Q: What is the target, and where does the binder sit on it?

A: It is an acyl carrier protein from Hyphomicrobiales. The binder, a 117-residue nanobody, sits on a mostly helical face where hydrophobic side chains lie among charged ones. All structures and binding effects here are computational predictions, not measurements.

Q: These are the sequences, numbered sequentially along each chain rather than by an antibody scheme.

Target: MNVREAVEDAMRQVFPSFTGPVPNELSAADVPGWDSFAHVRLMFEIESRLGCEIDVTQTYEFQDVGELMTHLAGLKHG

Starting binder: EVQLVESGGGLVQPGGSLRLSCAASGGSSSNSLMGWFRQAPGKEREFVAAINMSSGRKAYADSVKGRFTISADNSKNTAYLQMNSLKPEDTAVYYCAKVDENNEVDWGQGTLVTVSS

A model of the two together, with the target as the first chain:
């Protein structure tokens, strides 16, 4: 499973009311309910699908999904 | 609805240790996430630590990384937070939370941790 597929699948599970596409520019401000607990849930859902460890605290500073996916791509085979 | 029973809070001196427990009854054990949040007087509730109960994966806030350890006992549907090297700024009410695969979140009643000489 590639990073984009994992992120999109995880977002649909954590944010069931969000049914649109997940462009690189999408940020937490664009998604209702993306608070700190939802963020932790999202990272765990993503790492479960990718089979890698995500340091959740490093992901709070990302401005959008594009930055998140870039970070995740660096971890996938680390 | 899941019921969460928190325990282990109390008064401790700086540099001391406490171990919090959160036992869950009911709900699904599959793909569940359990975590700890804390709220100090006059502040917003902040993330402390979380563990995926089936995979054992863990996350920590930067402020507690290296000092706190979260763990789980799946046979008891229980998460533990081992808090070492406690500081006065760790003083807060600590809340356990659980979310299942249906995205339903349950919260515990909170347990007070006071770090003071």
């Amino acid at each position: 499973m590639n990073v984009r597929e994992a992120v999109e699948d995880a977002m649909r599970q954590v944010f069931p009311s969000f049914t649109g596409p997940v462009p690189n520019e999408l940020s937490a401000a664009d998604v209702p309910g993306w608070d700190s607990f939802a963020h932790v849930r999202l990272m765990f859902e993503i790492e479960s699908r990718l089979g890698c460890e995500i340091d959740v605290t490093q992901t709070y500073e990302f401005q959008d999904v594009g930055e998140l996916m870039t970070h995740l791509a660096g971890l996938k085979h680390g | 609805e899941v019921q969460l029973v928190e325990s282990g809070g109390g008064l401790v001196q700086p540099g001391g240790s406490l171990r919090l427990s959160c036992a869950a009854s009911g709900g699904s054990s599959s793909n569940s996430l359990m975590g700890w949040f804390r709220q100090a007087p006059g502040k917003e509730r902040e993330f402390v630590a979380a563990i995926n109960m089936s995979s054992g994966r863990k996350a920590y806030a930067d402020s507690v990384k290296g000092r706190f350890t979260i763990s789980a006992d799946n046979s008891k549907n229980t998460a533990y937070l081992q808090m070492n090297s406690l500081k006065p700024e760790d003083t807060a009410v600590y809340y356990c939370a659980k979310v299942d695969e249906n995205n339903e979140v349950d919260w515990g009643q909170g347990t007070l941790v006071t770090v003071s000489s």

What holds them together?

A: Target F37 touches binder L33, F37, A97, V99 and V105, while target F44 meets binder L33, A50 and A59. Target R41 hydrogen-bonds to the binder's CDR3 loop, and binder R57 and K65 form salt bridges with target E47 and D55, respectively. Each step is compared with the parent sequence, meaning the best design so far.

Q: What verdict would you give the binder swap V105D?

A: Favourable; predicted binding goes up. In CDR3, valine rests against target F37. Aspartate keeps that contact and adds a salt bridge to target R41 and a hydrogen bond to the backbone of target A38. These plausibly outweigh its closeness to target D35, another negative charge. Elsewhere, the backbone of binder Y60 gains a hydrogen bond to target T57, and binder K65 loses its salt bridge. V105D is carried forward.

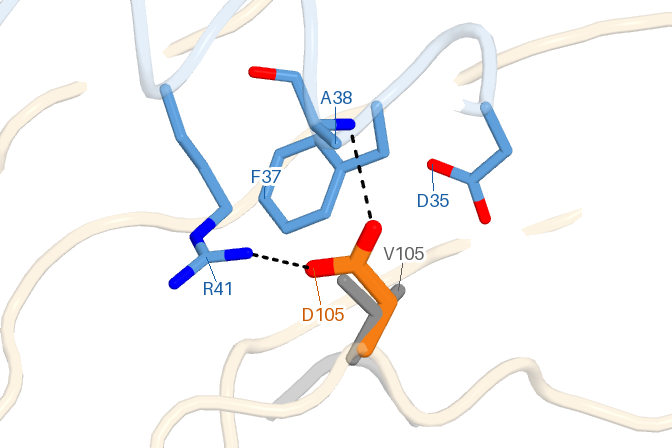
V105D beside target D35, F37, A38 and R41, with the old binder laid onto the new pose, the old side chain gray, the new one orange and target residues blue. Dashes in these pictures mark polar contacts in a single prediction; only those that persist from model to model count as bonds in the text.

Q: Can I order L33I without worrying about losing binding?

A: No, binding is predicted to drop. Both side chains at this CDR1 position touch target F37, R41 and F44, but binder A50 loses target F44, and binder R57 loses its packing against target E53 and its hydrogen bond to the backbone of target I54. Isoleucine branches closer to the backbone and may shift the fit. New contacts from binder D100 to target R41 and binder N103 to target V14 apparently fail to compensate. The parent sequence stays.

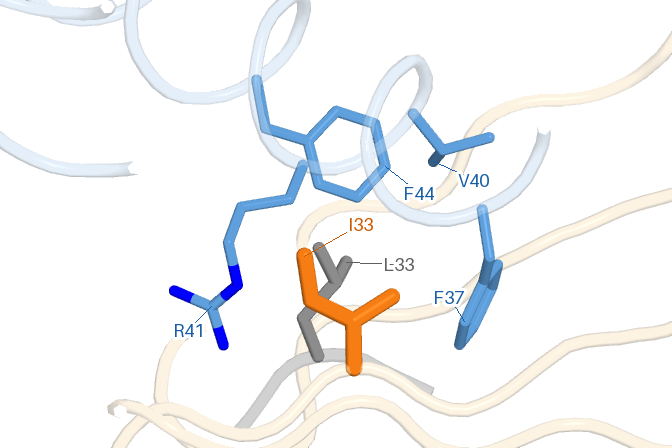
L33I with target F37, V40, R41 and F44.

Q: Does R57Y together with A59P render the binder less effective?

A: Yes, far less effective in the prediction. In the parent's CDR2, R57 forms salt bridges with target E47 and E53, and A59 lies against target F44 and V56. The variant cannot be placed reliably, so its contacts are unknown. Tyrosine removes the positive charge and proline constrains the backbone; either could be responsible. Neither is kept.

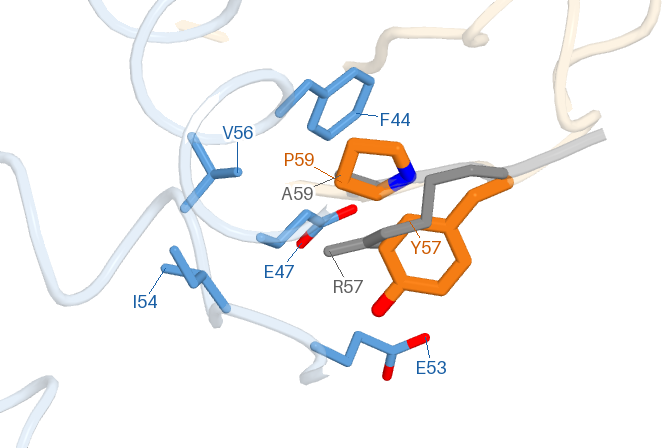
R57Y and A59P laid onto the earlier design's pose, with target F44, E47, E53, I54 and V56.

Q: Does L33I combined with M34W give better affinity than the parent sequence has?

A: Yes, better predicted affinity. Binder I33 retains target F37 and F44 but not R41, and binder N103 also loses its hydrogen bond to that arginine. Position 34, next door in CDR1, only grazes target F37 as either methionine or tryptophan, so the contacts do not explain the gain. Since L33I alone does worse on the same parent, M34W makes the difference in this pairing, perhaps by changing how the loop is supported. Both swaps are kept.

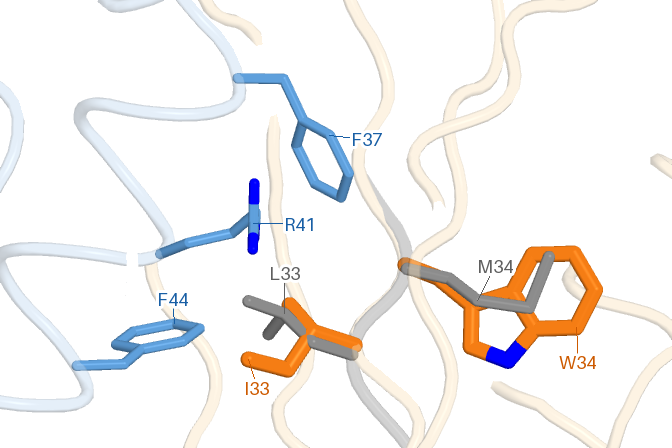
L33I and M34W with target F37, R41 and F44.

Q: If N52R and V99N were the only differences from the parent sequence, would binding remain the same?

A: No, it is expected to increase. In CDR2, N52 simply leans on target F44. Arginine preserves that packing, hydrogen-bonds to the same residue's backbone and reaches target E45 for a salt bridge. In CDR3, N99 touches target F37 and R41 as valine does, while binder D105 loses its packing against R41. Pairing a long, positive side chain with an acid is an attractive explanation, but neither swap is tested alone. Both join the parent sequence.

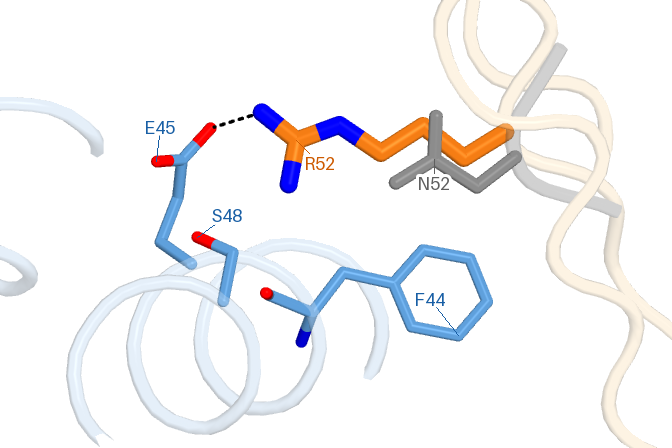
N52R with target F44, E45 and S48.

Q: Verdict on G56D?

A: Neutral, as computed. Neither glycine nor aspartate at this CDR2 position makes lasting contact with the target, so the added charge probably has little to act on. G56 stays.

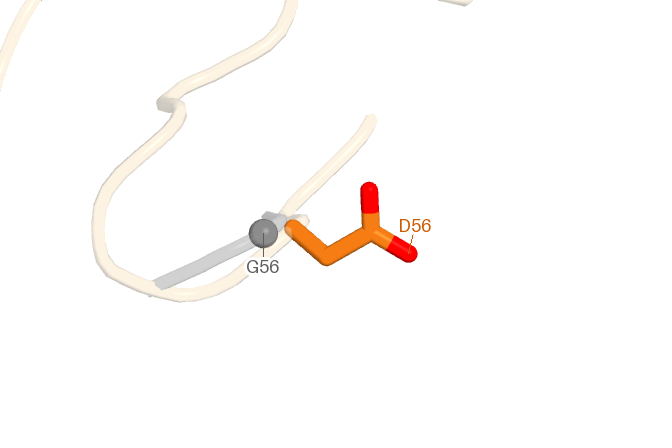
G56D, with no target residue near enough to draw.

Q: What verdict would you give A97F with N103W?

A: Strongly unfavourable; predicted binding falls a long way. In the parent's CDR3, A97 sits against target F37 and N103 against target P16. No dependable arrangement emerges for the variant. Two large rings may overcrowd the interface, particularly where a small alanine meets target F37, but their effects cannot be separated. Both are dropped.

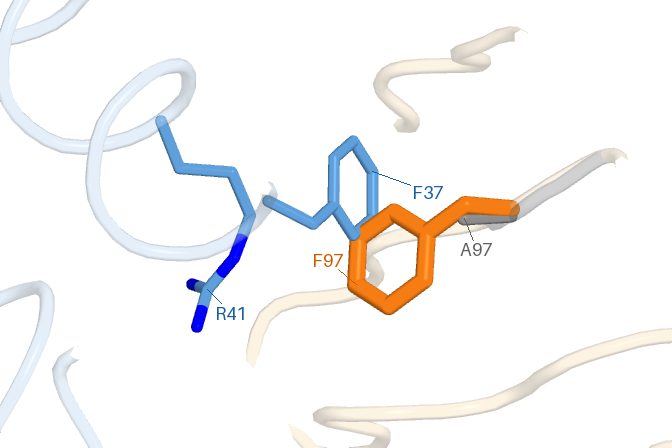
A97F laid onto the earlier design's pose, with target F37 and R41.

Q: Can I order S30I without risking binding?

A: Yes, predicted binding holds steady. This CDR1 position has no persistent target contact as serine or isoleucine, so the extra hydrophobic surface seems to find no partner. The parent sequence keeps S30.

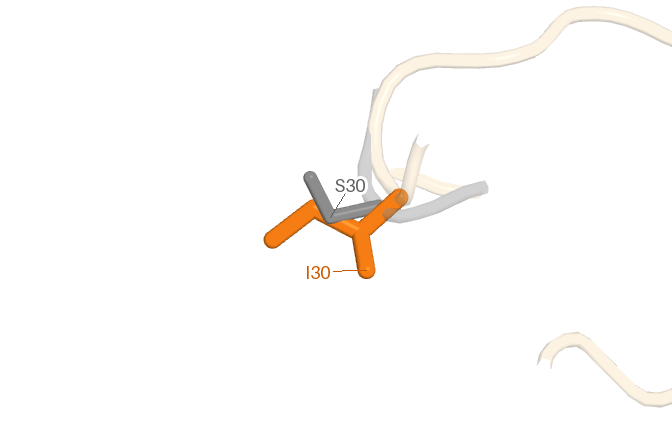
S30I, with no target residue close enough to show.

Q: Does S28T make the binder less effective?

A: No; it is modelled as about equally effective. Threonine adds a methyl group at another CDR1 position where neither residue steadily engages the target. The swap is not adopted.

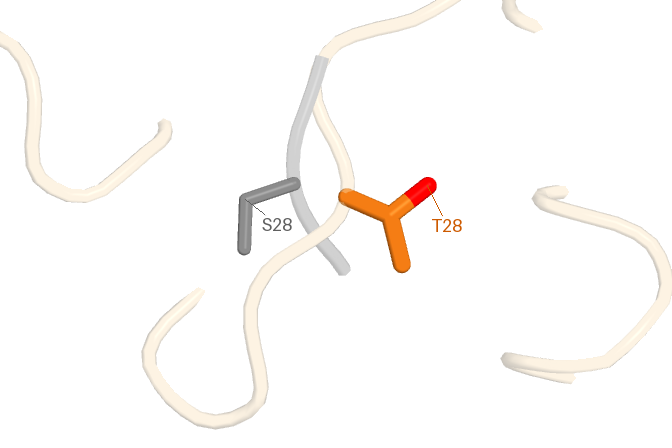
S28T, with no target residue within drawing range.

Q: Does D105G give better affinity than the parent sequence has?

A: Yes, better computed affinity. Glycine gives up the salt bridge to target R41 and only brushes that residue and target F37, but it also removes the negative charge beside target D35. Binder N103 gains a hydrogen bond to the backbone of target Q13 and another from its own backbone to target R41, while binder N99 loses target F37. Aspartate may beat valine through its polar bonds while still paying for repulsion; glycine may escape that cost and let CDR3 settle differently. D105G is carried forward.

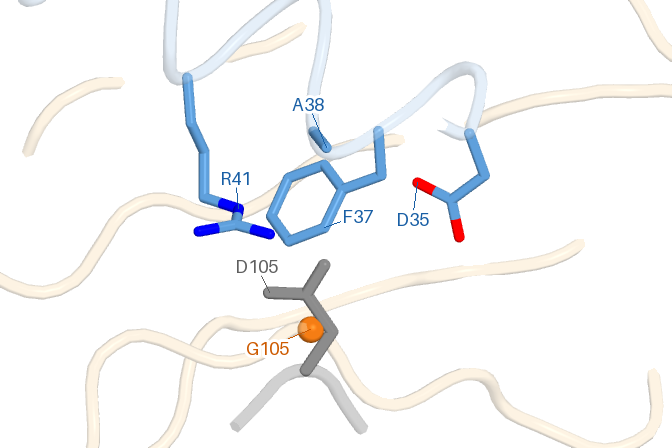
D105G with target D35, F37, A38 and R41.

Q: If G35R and R57Y were the only changes, would binding remain the same?

A: No, it is predicted to decrease sharply. In the parent, G35 of CDR1 lightly touches target F37, and R57 pairs with target E47 and E53. The variant's placement is too uncertain to read contacts from. Arginine may be too bulky at 35, and tyrosine cannot form those salt bridges, but this step isolates neither effect. The parent sequence is unchanged.

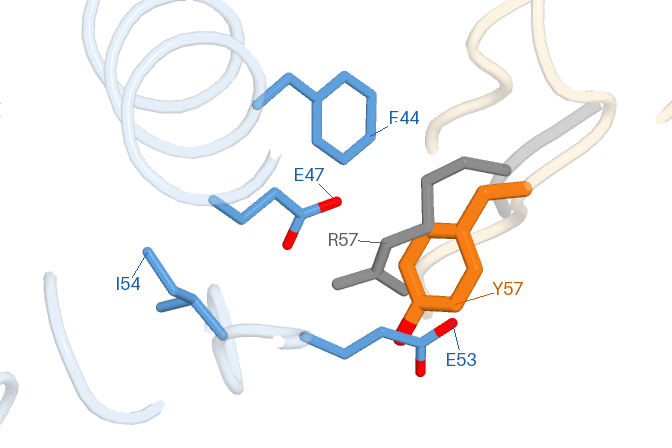
R57Y laid onto the earlier design's pose, with target F44, E47, E53 and I54.

Q: Verdict on R57F?

A: Highly detrimental to predicted binding. Binder R57 lies along target F44, E47 and E53, forms salt bridges with both glutamates and hydrogen-bonds to the backbone of target I54. Phenylalanine still touches target F44 and E53 but makes none of the polar bonds. As a single swap, it suggests that packing cannot replace arginine's charge and hydrogen bonding here. R57 stays.

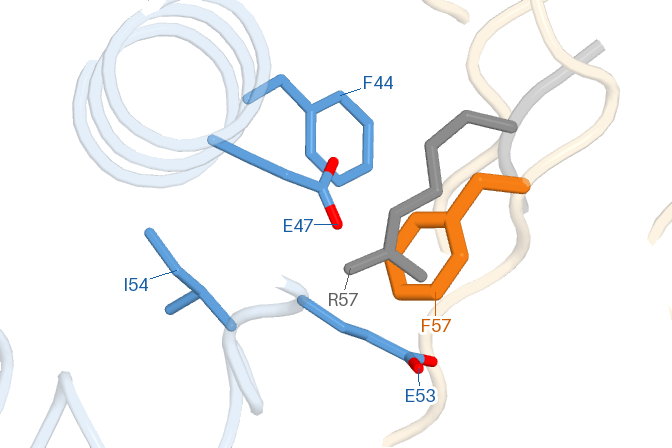
R57F with target F44, E47, E53 and I54.

Q: What verdict would you give N103L?

A: Unfavourable; modelled binding goes down. Asparagine ties CDR3 to the backbone of target Q13 and, through its own backbone, to target R41. Leucine has no stable target contact. Its side chain cannot hydrogen-bond, and losing the main-chain bond too suggests that the loop shifts. Binder N99 gains packing against target F37 and a hydrogen bond to target R41, while binder A59 loses target V56. N103 is retained.

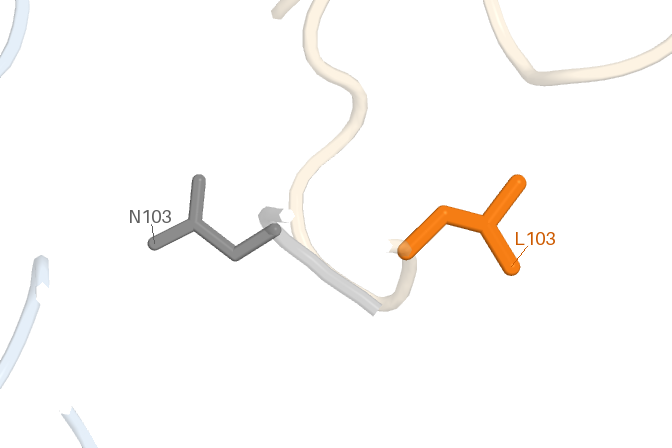
N103L, with the old binder laid onto the new pose and no target residue near enough to draw.

Q: Can I order I33V without worrying about losing binding?

A: Yes, binding is expected to stay about level. Valine is one carbon shorter but has the same branching near the backbone, and it touches the same target residues, F37, R41 and F44. The extra carbon appears to matter little in this background. The parent sequence keeps I33.

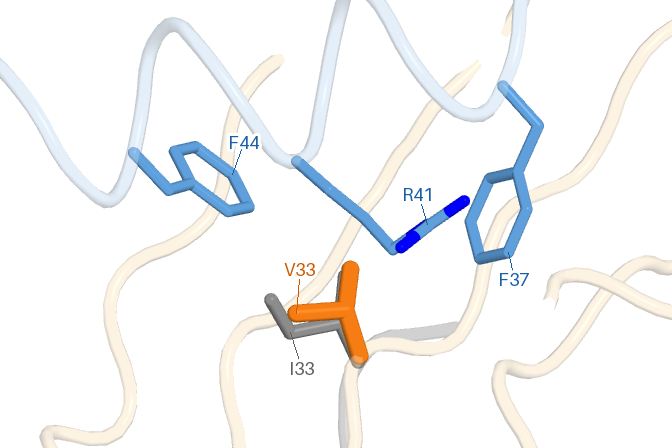
I33V with target F37, R41 and F44.

Q: Does R57F with E104P render the binder less effective?

A: Yes, much less effective by prediction. Binder F57 only skims target F44, E47 and S48, without arginine's salt bridges or hydrogen bond. In CDR3, E104 has a glancing contact with target R41, and proline has no steady one. Binder R52 loses its hydrogen bond to target F44, and binder N103 loses its bonds to target Q13 and R41, although binder N99 regains target F37. R57F is very damaging alone, so proline's share is unclear. Neither is kept.

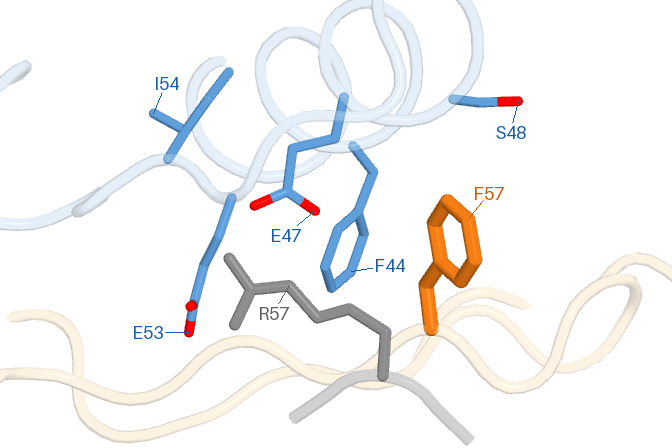
R57F with target F44, E47, S48, E53 and I54.

Q: Does I51V with R57L give better affinity than the parent sequence has?

A: No, far poorer predicted affinity. Position 51 in CDR2 scarcely reaches target F44 with either side chain. Leucine at 57 retains packing against target F44 and E47 but loses the salt bridges and the bond to target I54. That loss is the likelier cause, in line with R57F, though I51V is not tested separately. Both are discarded.

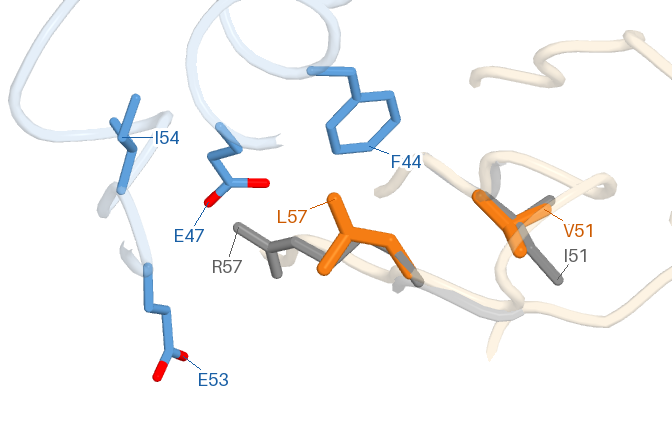
R57L and I51V with target F44, E47, E53 and I54.

Q: Which design comes out best overall?

A: The one carrying L33I, M34W, N52R, V99N and V105G, the last reached by way of aspartate. Its predicted binding is far better than the starting binder's, and its interface is modelled with confidence.

Final binder: EVQLVESGGGLVQPGGSLRLSCAASGGSSSNSIWGWFRQAPGKEREFVAAIRMSSGRKAYADSVKGRFTISADNSKNTAYLQMNSLKPEDTAVYYCAKNDENNEGDWGQGTLVTVSS

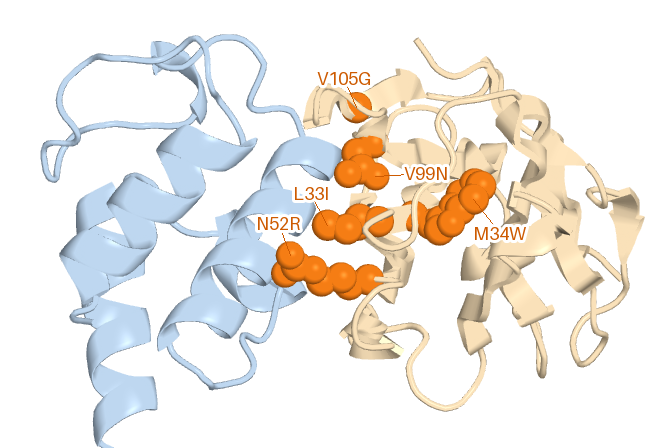
The whole final complex, with the target pale blue, the binder pale orange and side chains that differ from the start as orange spheres.

Q: What does this target want from a binder?

A: The predictions favour hydrophobic packing bordered by well-matched polar groups. Binder I33, F37, A97 and W107 surround target F37; binder I33, A50 and A59 meet target F44; and binder F47 covers target V40, V56 and Y60. At binder position 33, isoleucine and valine serve about equally alongside W34.

In CDR2, they favour arginine at 57, facing target E47 and E53, and support arginine at 52, facing target E45, though its gain comes jointly with V99N. In CDR3, they prefer a hydrogen-bonding asparagine at 103 and glycine at 105, near target D35 and R41.

They argue against aromatic or aliphatic replacements for binder R57, leucine at 103, L33I without M34W, and the bulky pairing of A97F with N103W. The swaps tried at binder positions 28, 30 and 56, which lack steady target contact, offer no predicted gain.